# Designing a minibinder for Euzebya NADH dehydrogenase

The target is NADH dehydrogenase from Euzebya, possibly a single domain of it.

Target sequence: MFRRRDPKTDVIRRLPAFADQSTRRVADASKVLDLVTVEAGHTLLTQGDLGHEFYLVVEGRARVERDGQVIAHISDGAVIGEMALVGAGRRNATVVAETEMVLATSTRPYFAGLVAEFPGFGRQVRQASEARTAVPA

Starting binder: DEEFYKEQNKKYLKLLKKKPRYKKAYKAYKKLKKKLEKKVKKAGNAELEVFMVVLAGTLYITFYYFDFGAKDPAKAGEEYLIKVPLTEEDLKQ

Backbone model:
Amino acid sequence: MFRRRDPKTDVIRRLPAFADQSTRRVADASKVLDLVTVEAGHTLLTQGDLGHEFYLVVEGRARVERDGQVIAHISDGAVIGEMALVGAGRRNATVVAETEMVLATSTRPYFAGLVAEFPGFGRQVRQASEARTAVPA
Amino acid sequence: DEEFYKEQNKKYLKLLKKKPRYKKAYKAYKKLKKKLEKKVKKAGNAELEVFMVVLAGTLYITFYYFDFGAKDPAKAGEEYLIKVPLTEEDLKQ
């Protein structure tokens, strides 16, 4: 039986993207985010696919693969899938869960609004995008 | 859920058309939609998605244009945003 409190808002509050927001503002963000759990080995993004969703990592680790090679690892607090939503349209990498993961997710319809309404989310998206275009790791 | 967003678009388009206070926003929406639909036809292999969602009391109308035939894939996509603050009365719907 699910609890009457909104534990989703409590989880969302802990994400770096919303850490500087009041409880009311976090509740607003929570209304357009869903919490999901995925098993280790689950593919979150497939290289070449059109991008419709993004994820914020609440807990867990994932690997990033491009052209069959592991190029990065991501963990708690990271944003996943933002690049397809900021202009590229298609996933430029595959992302696979290495552990069980808890994720907050939403989709393209809400992405622009979240960037506009939540400065922490907007900064995280911008920083992730800039890192992609900076000196390769 | 595609069907959810289609229903949201219908709902908010009806609101924008009906209420005089949103006349400028509706006009901006129509003008931008027409411009981008022409751009899709000229490109030959492009798509346009439009979403209308409410977040924190504001209606966000977002256009996503993507040219699958673009020579530079990194510049294939464009995003356009119209922000429409809604009254408390209209948010209750």

Every structure and binding effect here comes from computation, not measurement.

## Lys83 to Glu

What does changing binder Lys83 to Glu do to the interaction?

Prediction: It loosens greatly against the starting design, our first reference.

Lys83, on the third strand, only grazes target Ala116, and the Glu design finds no reliable pose. Charge reversal may matter, but that faint contact doesn't explain the loss.

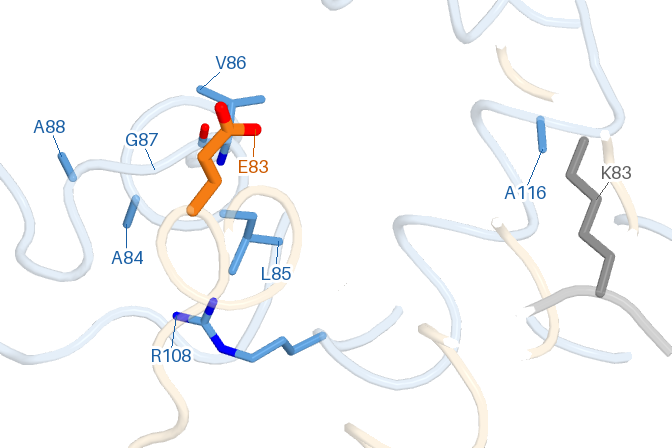
Lys83 to Glu overlaid on the reference pose near target Arg108 and Ala116, with the old side chain gray, the new one orange and target residues blue. Here and below, any dashes link polar atoms that lie close in one sampled model; the text follows the consensus of the predictions, so the two can differ.

## Val53 to Leu

Is binding impaired by Val53 to Leu?

Prediction: Yes, severely.

Val53, on the first strand, rests against target Pro109 and Tyr110. With Leu, the binder's placement becomes uncertain. Valine's compact, beta-branched shape probably suits both the strand and the available space.

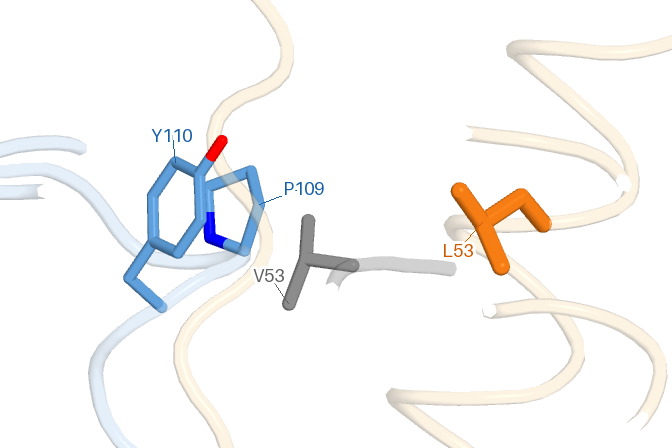
Val53 to Leu overlaid on the reference pose, with target Pro109 and Tyr110.

## Asp1 to Ser and Phe51 to Tyr

Would you keep or drop Asp1 to Ser with Phe51 to Tyr?

Prediction: Either way; binding barely shifts, and the reference stays.

Neither Asp1 nor Ser1 steadily touches the target. Tyr51 meets target Pro109 just as Phe did, and binder Phe66 picks up target Arg108.

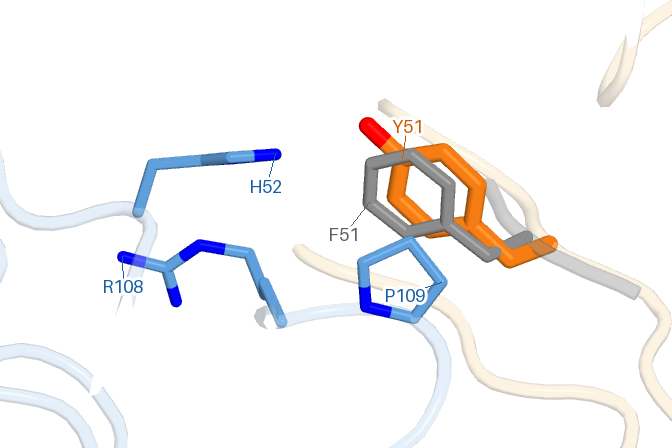
Phe51 to Tyr, with target His52, Arg108 and Pro109.

## Thr62 to Ile

Does Thr62 to Ile tighten or loosen the modelled complex?

Prediction: It loosens the complex sharply.

Thr62, on the second strand, brushes target Ala112. Ile trades its hydroxyl for hydrocarbon bulk and leaves no dependable pose. Crowding is possible, but the contacts don't settle it.

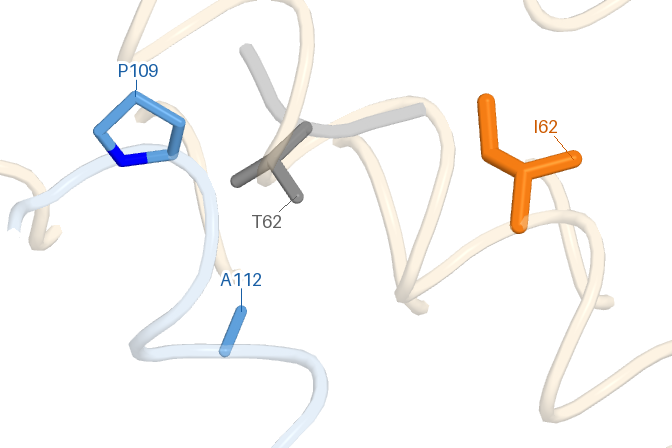
Thr62 to Ile overlaid on the reference pose, with target Pro109 and Ala112.

## Tyr60 to Asp, Phe68 to Leu and Ala76 to Arg

What do Tyr60 to Asp, Phe68 to Leu and Ala76 to Arg do to the interaction?

Prediction: They weaken it greatly.

Tyr60 lies across target Gly113, Ala116 and Glu117, hydrogen bonding to the last. In the binder's loops, Phe68 meets target Leu50 and Ala76 skims Gly87. The new design has no trustworthy pose. Asp could repel Glu117, but any of these edits might be responsible.

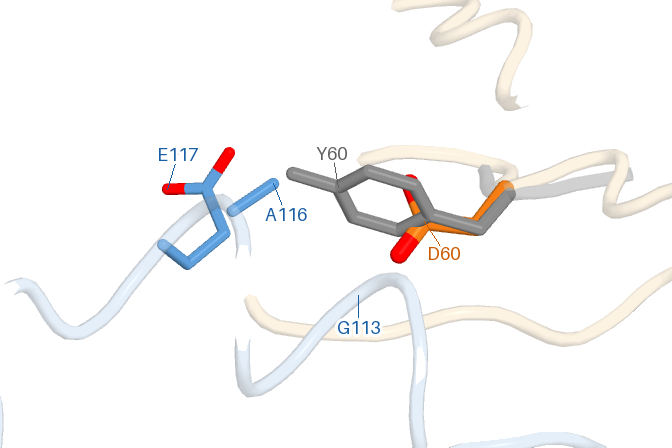
Tyr60 to Asp, with target Gly113, Ala116 and Glu117.

## Tyr5 to Pro, Glu49 to Arg and Phe66 to Val

Is binding impaired by Tyr5 to Pro, Glu49 to Arg and Phe66 to Val?

Prediction: Yes, heavily.

In the reference, Tyr5 covers target Pro109 and Tyr110, Glu49 forms a salt bridge with Arg108, and Phe66 leans on Gly89. No convincing pose remains. Each edit is a suspect: Pro disrupts helices, Arg brings like charges together, and Val has less reach.

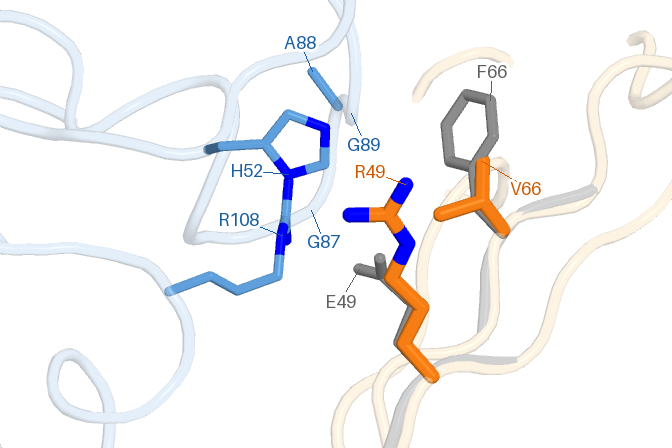
Phe66 to Val and Glu49 to Arg overlaid on the reference pose, with target Gly89 and Arg108.

## Glu79 to Gln

Would you keep or drop Glu79 to Gln?

Prediction: Keep it; binding improves, and this becomes the reference.

Glu79, on the third strand, lightly touches target Phe111 and Ala112. Gln does the same and also grazes Leu85. A neutral amide is probably easier than a charge to place beside these nonpolar residues.

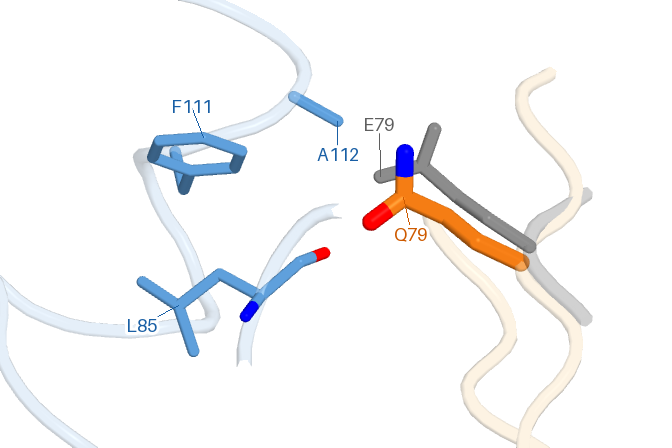
Glu79 to Gln, with target Leu85, Phe111 and Ala112.

## Phe51 to Ser

Does Phe51 to Ser tighten or loosen the modelled complex?

Prediction: Neither, to any notable degree; the reference stays.

Phe51 now sits against target Arg108 and Pro109, while Ser retains only Pro109. The aromatic ring appears dispensable.

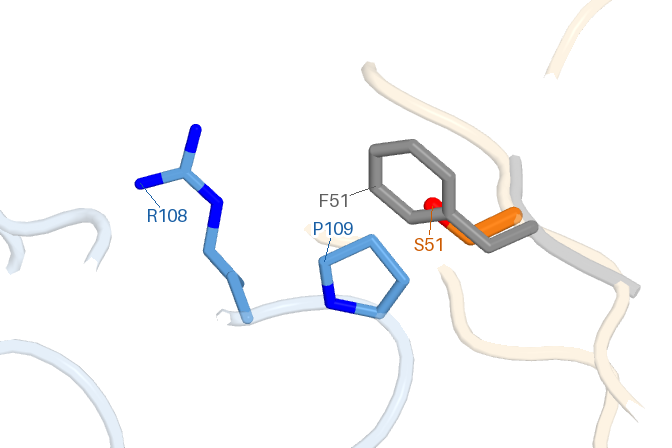
Phe51 to Ser, with target Arg108 and Pro109.

## Phe51 to Asp, Leu55 to Ile and Gly77 to Ala

What do Phe51 to Asp, Leu55 to Ile and Gly77 to Ala do to the interaction?

Prediction: They tighten it, and all carry into the new reference.

Ile55 keeps Leu's contacts with target Val32, Gly113, Leu114 and Glu117 but swaps Phe118 for Tyr110. Asp51 holds Pro109 and gives up Arg108. Ala77 nestles against Gly87, replacing a hydrogen bond between the backbones, and binder Tyr5 gains a hydrogen bond to target Thr107. Ile may fit this largely hydrophobic patch better, though the credit cannot be divided.

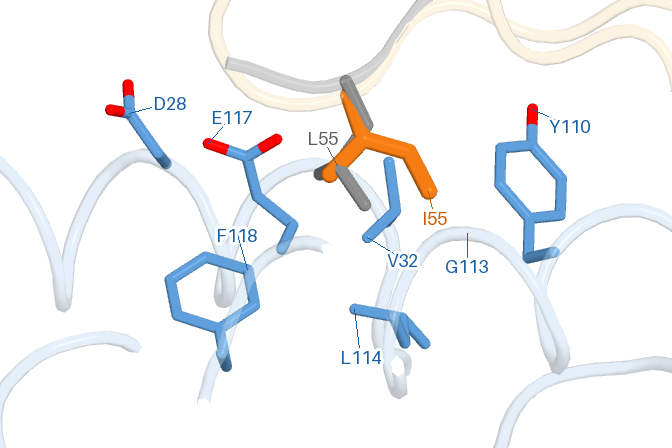
Leu55 to Ile, with target Val32, Tyr110, Leu114 and Phe118.

## Tyr64 to Trp and Gln79 to Asn

Is binding impaired by Tyr64 to Trp with Gln79 to Asn?

Prediction: Not at all; it's enhanced, and this design becomes the reference.

Tyr64, on the second strand, contacts target Arg108 and hydrogen bonds to its backbone. Trp loses that bond but spreads its larger ring over Leu85, Gly87 and Arg108. Where Gln79 skimmed Leu85, Asn hydrogen bonds to the Val86 backbone. Either edit could be helping.

Elsewhere, binder Phe66 gains target Leu50, while Tyr60 stops packing against target Glu117 and Ala77 eases off Gly87.

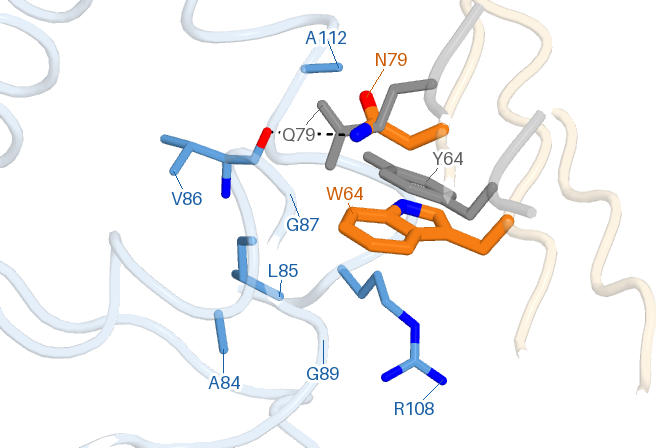
Tyr64 to Trp and Gln79 to Asn, with target Leu85, Val86, Gly87 and Arg108.

## Ala56 to Pro

Would you keep or drop Ala56 to Pro?

Prediction: Drop it; binding suffers badly.

Ala56, in a loop, touches target Asp28 and Glu117, whereas Pro reaches only Asp28. Binder Tyr60 regains packing with Glu117, but Asn79 loses its bond to target Val86. Proline's rigid backbone may distort the loop and shift the binder.

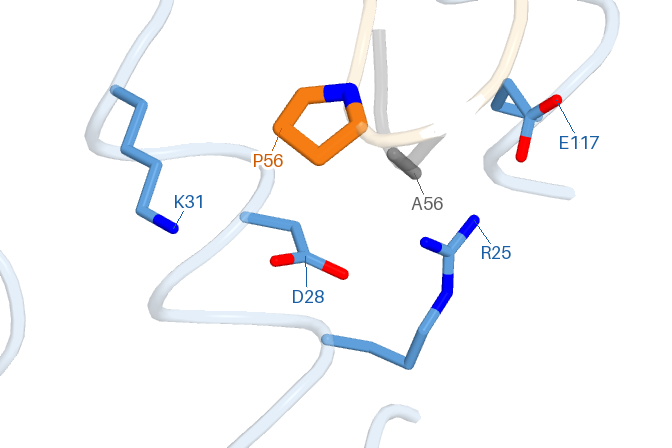
Ala56 to Pro, with target Asp28 and Glu117.

## Ile55 to Leu, Trp64 to Tyr and Ala77 to Gly

Do Ile55 to Leu, Trp64 to Tyr and Ala77 to Gly tighten or loosen the modelled complex?

Prediction: They loosen it substantially.

Leu55 trades target Tyr110 back for Phe118, Tyr64 loses Leu85 and Gly87, and Gly77 no longer skims Gly89. Binder Glu49's salt bridge to target Arg108 also goes, as does Leu81's contact with target Ala112. The reverted residues seem to matter as a group, though none is isolated.

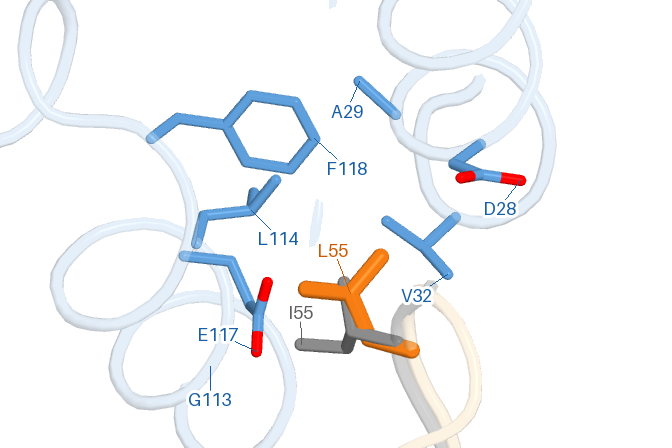
Ile55 to Leu, with target Val32, Leu114 and Phe118.

## Phe68 to Met

What does Phe68 to Met do to the interaction?

Prediction: It loosens it.

Phe68 only brushes target Arg90, and Met makes no lasting contact. Binder Phe66 loses target Leu50 and Arg108, while Trp64 leaves Leu85 for Gly89 and a hydrogen bond to the Gly87 backbone. The ring at 68 may help position these other aromatics.

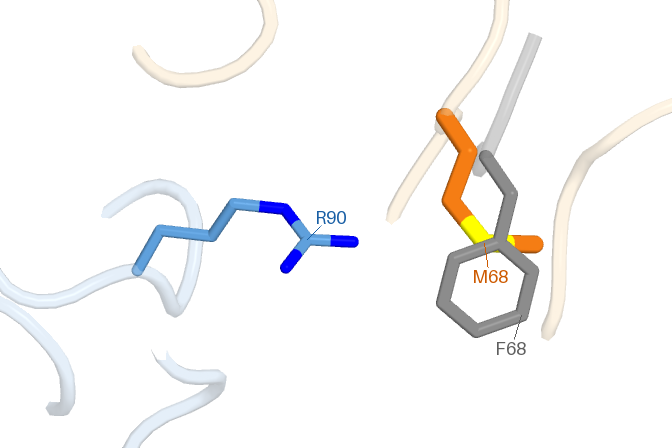
Phe68 to Met, with target Arg90.

## Asn79 to Ile

Is binding impaired by Asn79 to Ile?

Prediction: No, it's essentially preserved, and the reference keeps Asn.

Ile packs against target Val86 instead of hydrogen bonding to its backbone. Binder Ala77 gains a backbone bond to target Gly87, while Trp64 loses Leu85 and Gly87. These changes may offset one another, and Asn's bond looks replaceable.

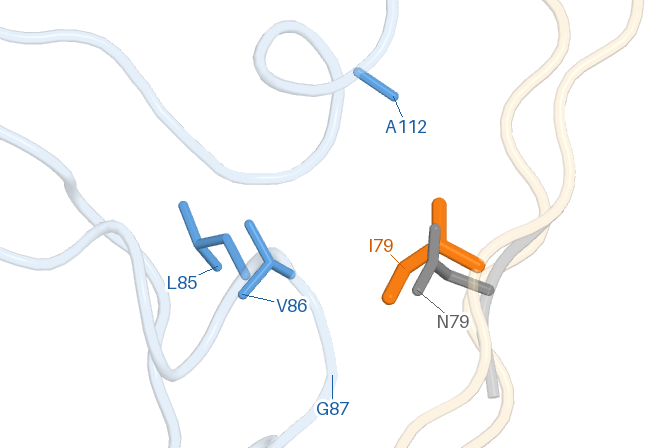
Asn79 to Ile, with target Leu85, Val86 and Gly87.

## Phe4 to Leu and Val53 to Phe

Would you keep or drop Phe4 to Leu with Val53 to Phe?

Prediction: Drop them; binding falls steeply.

Leu4 loses Phe's faint touch on target Tyr110. Phe53 still meets Pro109 and Tyr110, but binder Ile55 shifts from Tyr110 to Phe118. Given the earlier Leu53 result, excess bulk at 53 is the likelier cause, though Leu4 may contribute.

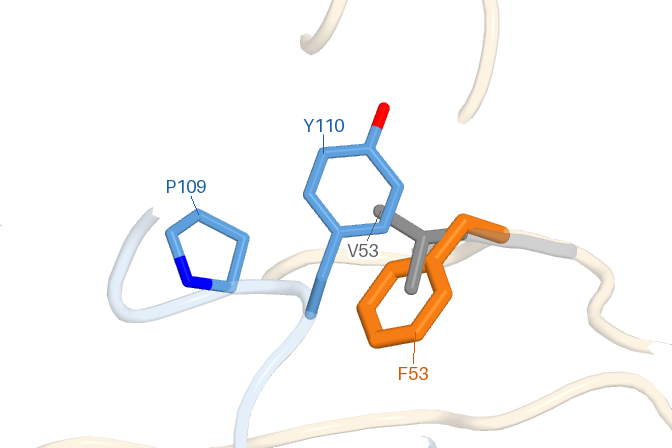
Val53 to Phe, with target Pro109 and Tyr110.

## Tyr5 to Phe

Does Tyr5 to Phe tighten or loosen the modelled complex?

Prediction: Neither; it is about the same, and the reference keeps Tyr.

On the first helix, Phe5 preserves the packing against target Pro109 and Tyr110 but cannot hydrogen bond to Thr107. The hydroxyl apparently adds little.

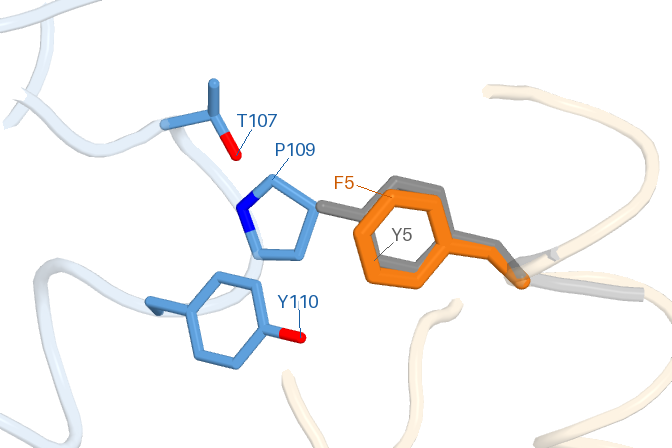
Tyr5 to Phe, with target Thr107, Pro109 and Tyr110.

## What this target wants from a binder

The best design carries Phe51 to Asp, Leu55 to Ile, Tyr64 to Trp, Gly77 to Ala and Glu79 to Asn. It is predicted to bind far better than the start, with a confidently modelled interface.

Final binder: DEEFYKEQNKKYLKLLKKKPRYKKAYKAYKKLKKKLEKKVKKAGNAELEVDMVVIAGTLYITFWYFDFGAKDPAKAAENYLIKVPLTEEDLKQ

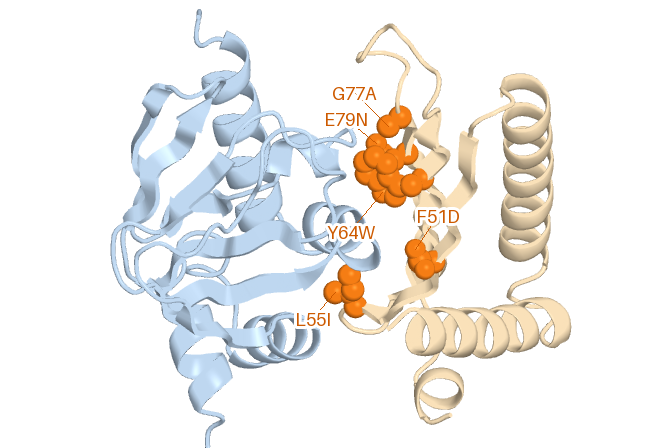
The final complex, with the target pale blue, the binder pale orange and side chains that differ from the start as orange spheres.

The predictions favor compact hydrophobic side chains on the binder's first strand: Val53 against target Pro109 and Tyr110, and Ile55 against Val32 and Leu114. An aromatic ring at binder position 5 covers Pro109 and Tyr110 too, while position 51 accepts varied side chains.

On the second strand, the favored design uses aromatics: Tyr60 by target Glu117, Trp64 over Leu85 and Gly87, and Phe66 by Leu50. Binder Glu49 supplies an opposite charge for target Arg108. On the third strand, position 79 favors an uncharged residue near target Val86, with Ala77 nearby and Leu81 against target Ala112. Support for many of these choices comes only from grouped edits or modelled contacts.

The predictions disfavor larger residues at binder position 53 and proline at 56. They also warn against Ile62, Met68 and Glu83, even though the residues these replace scarcely touch the target.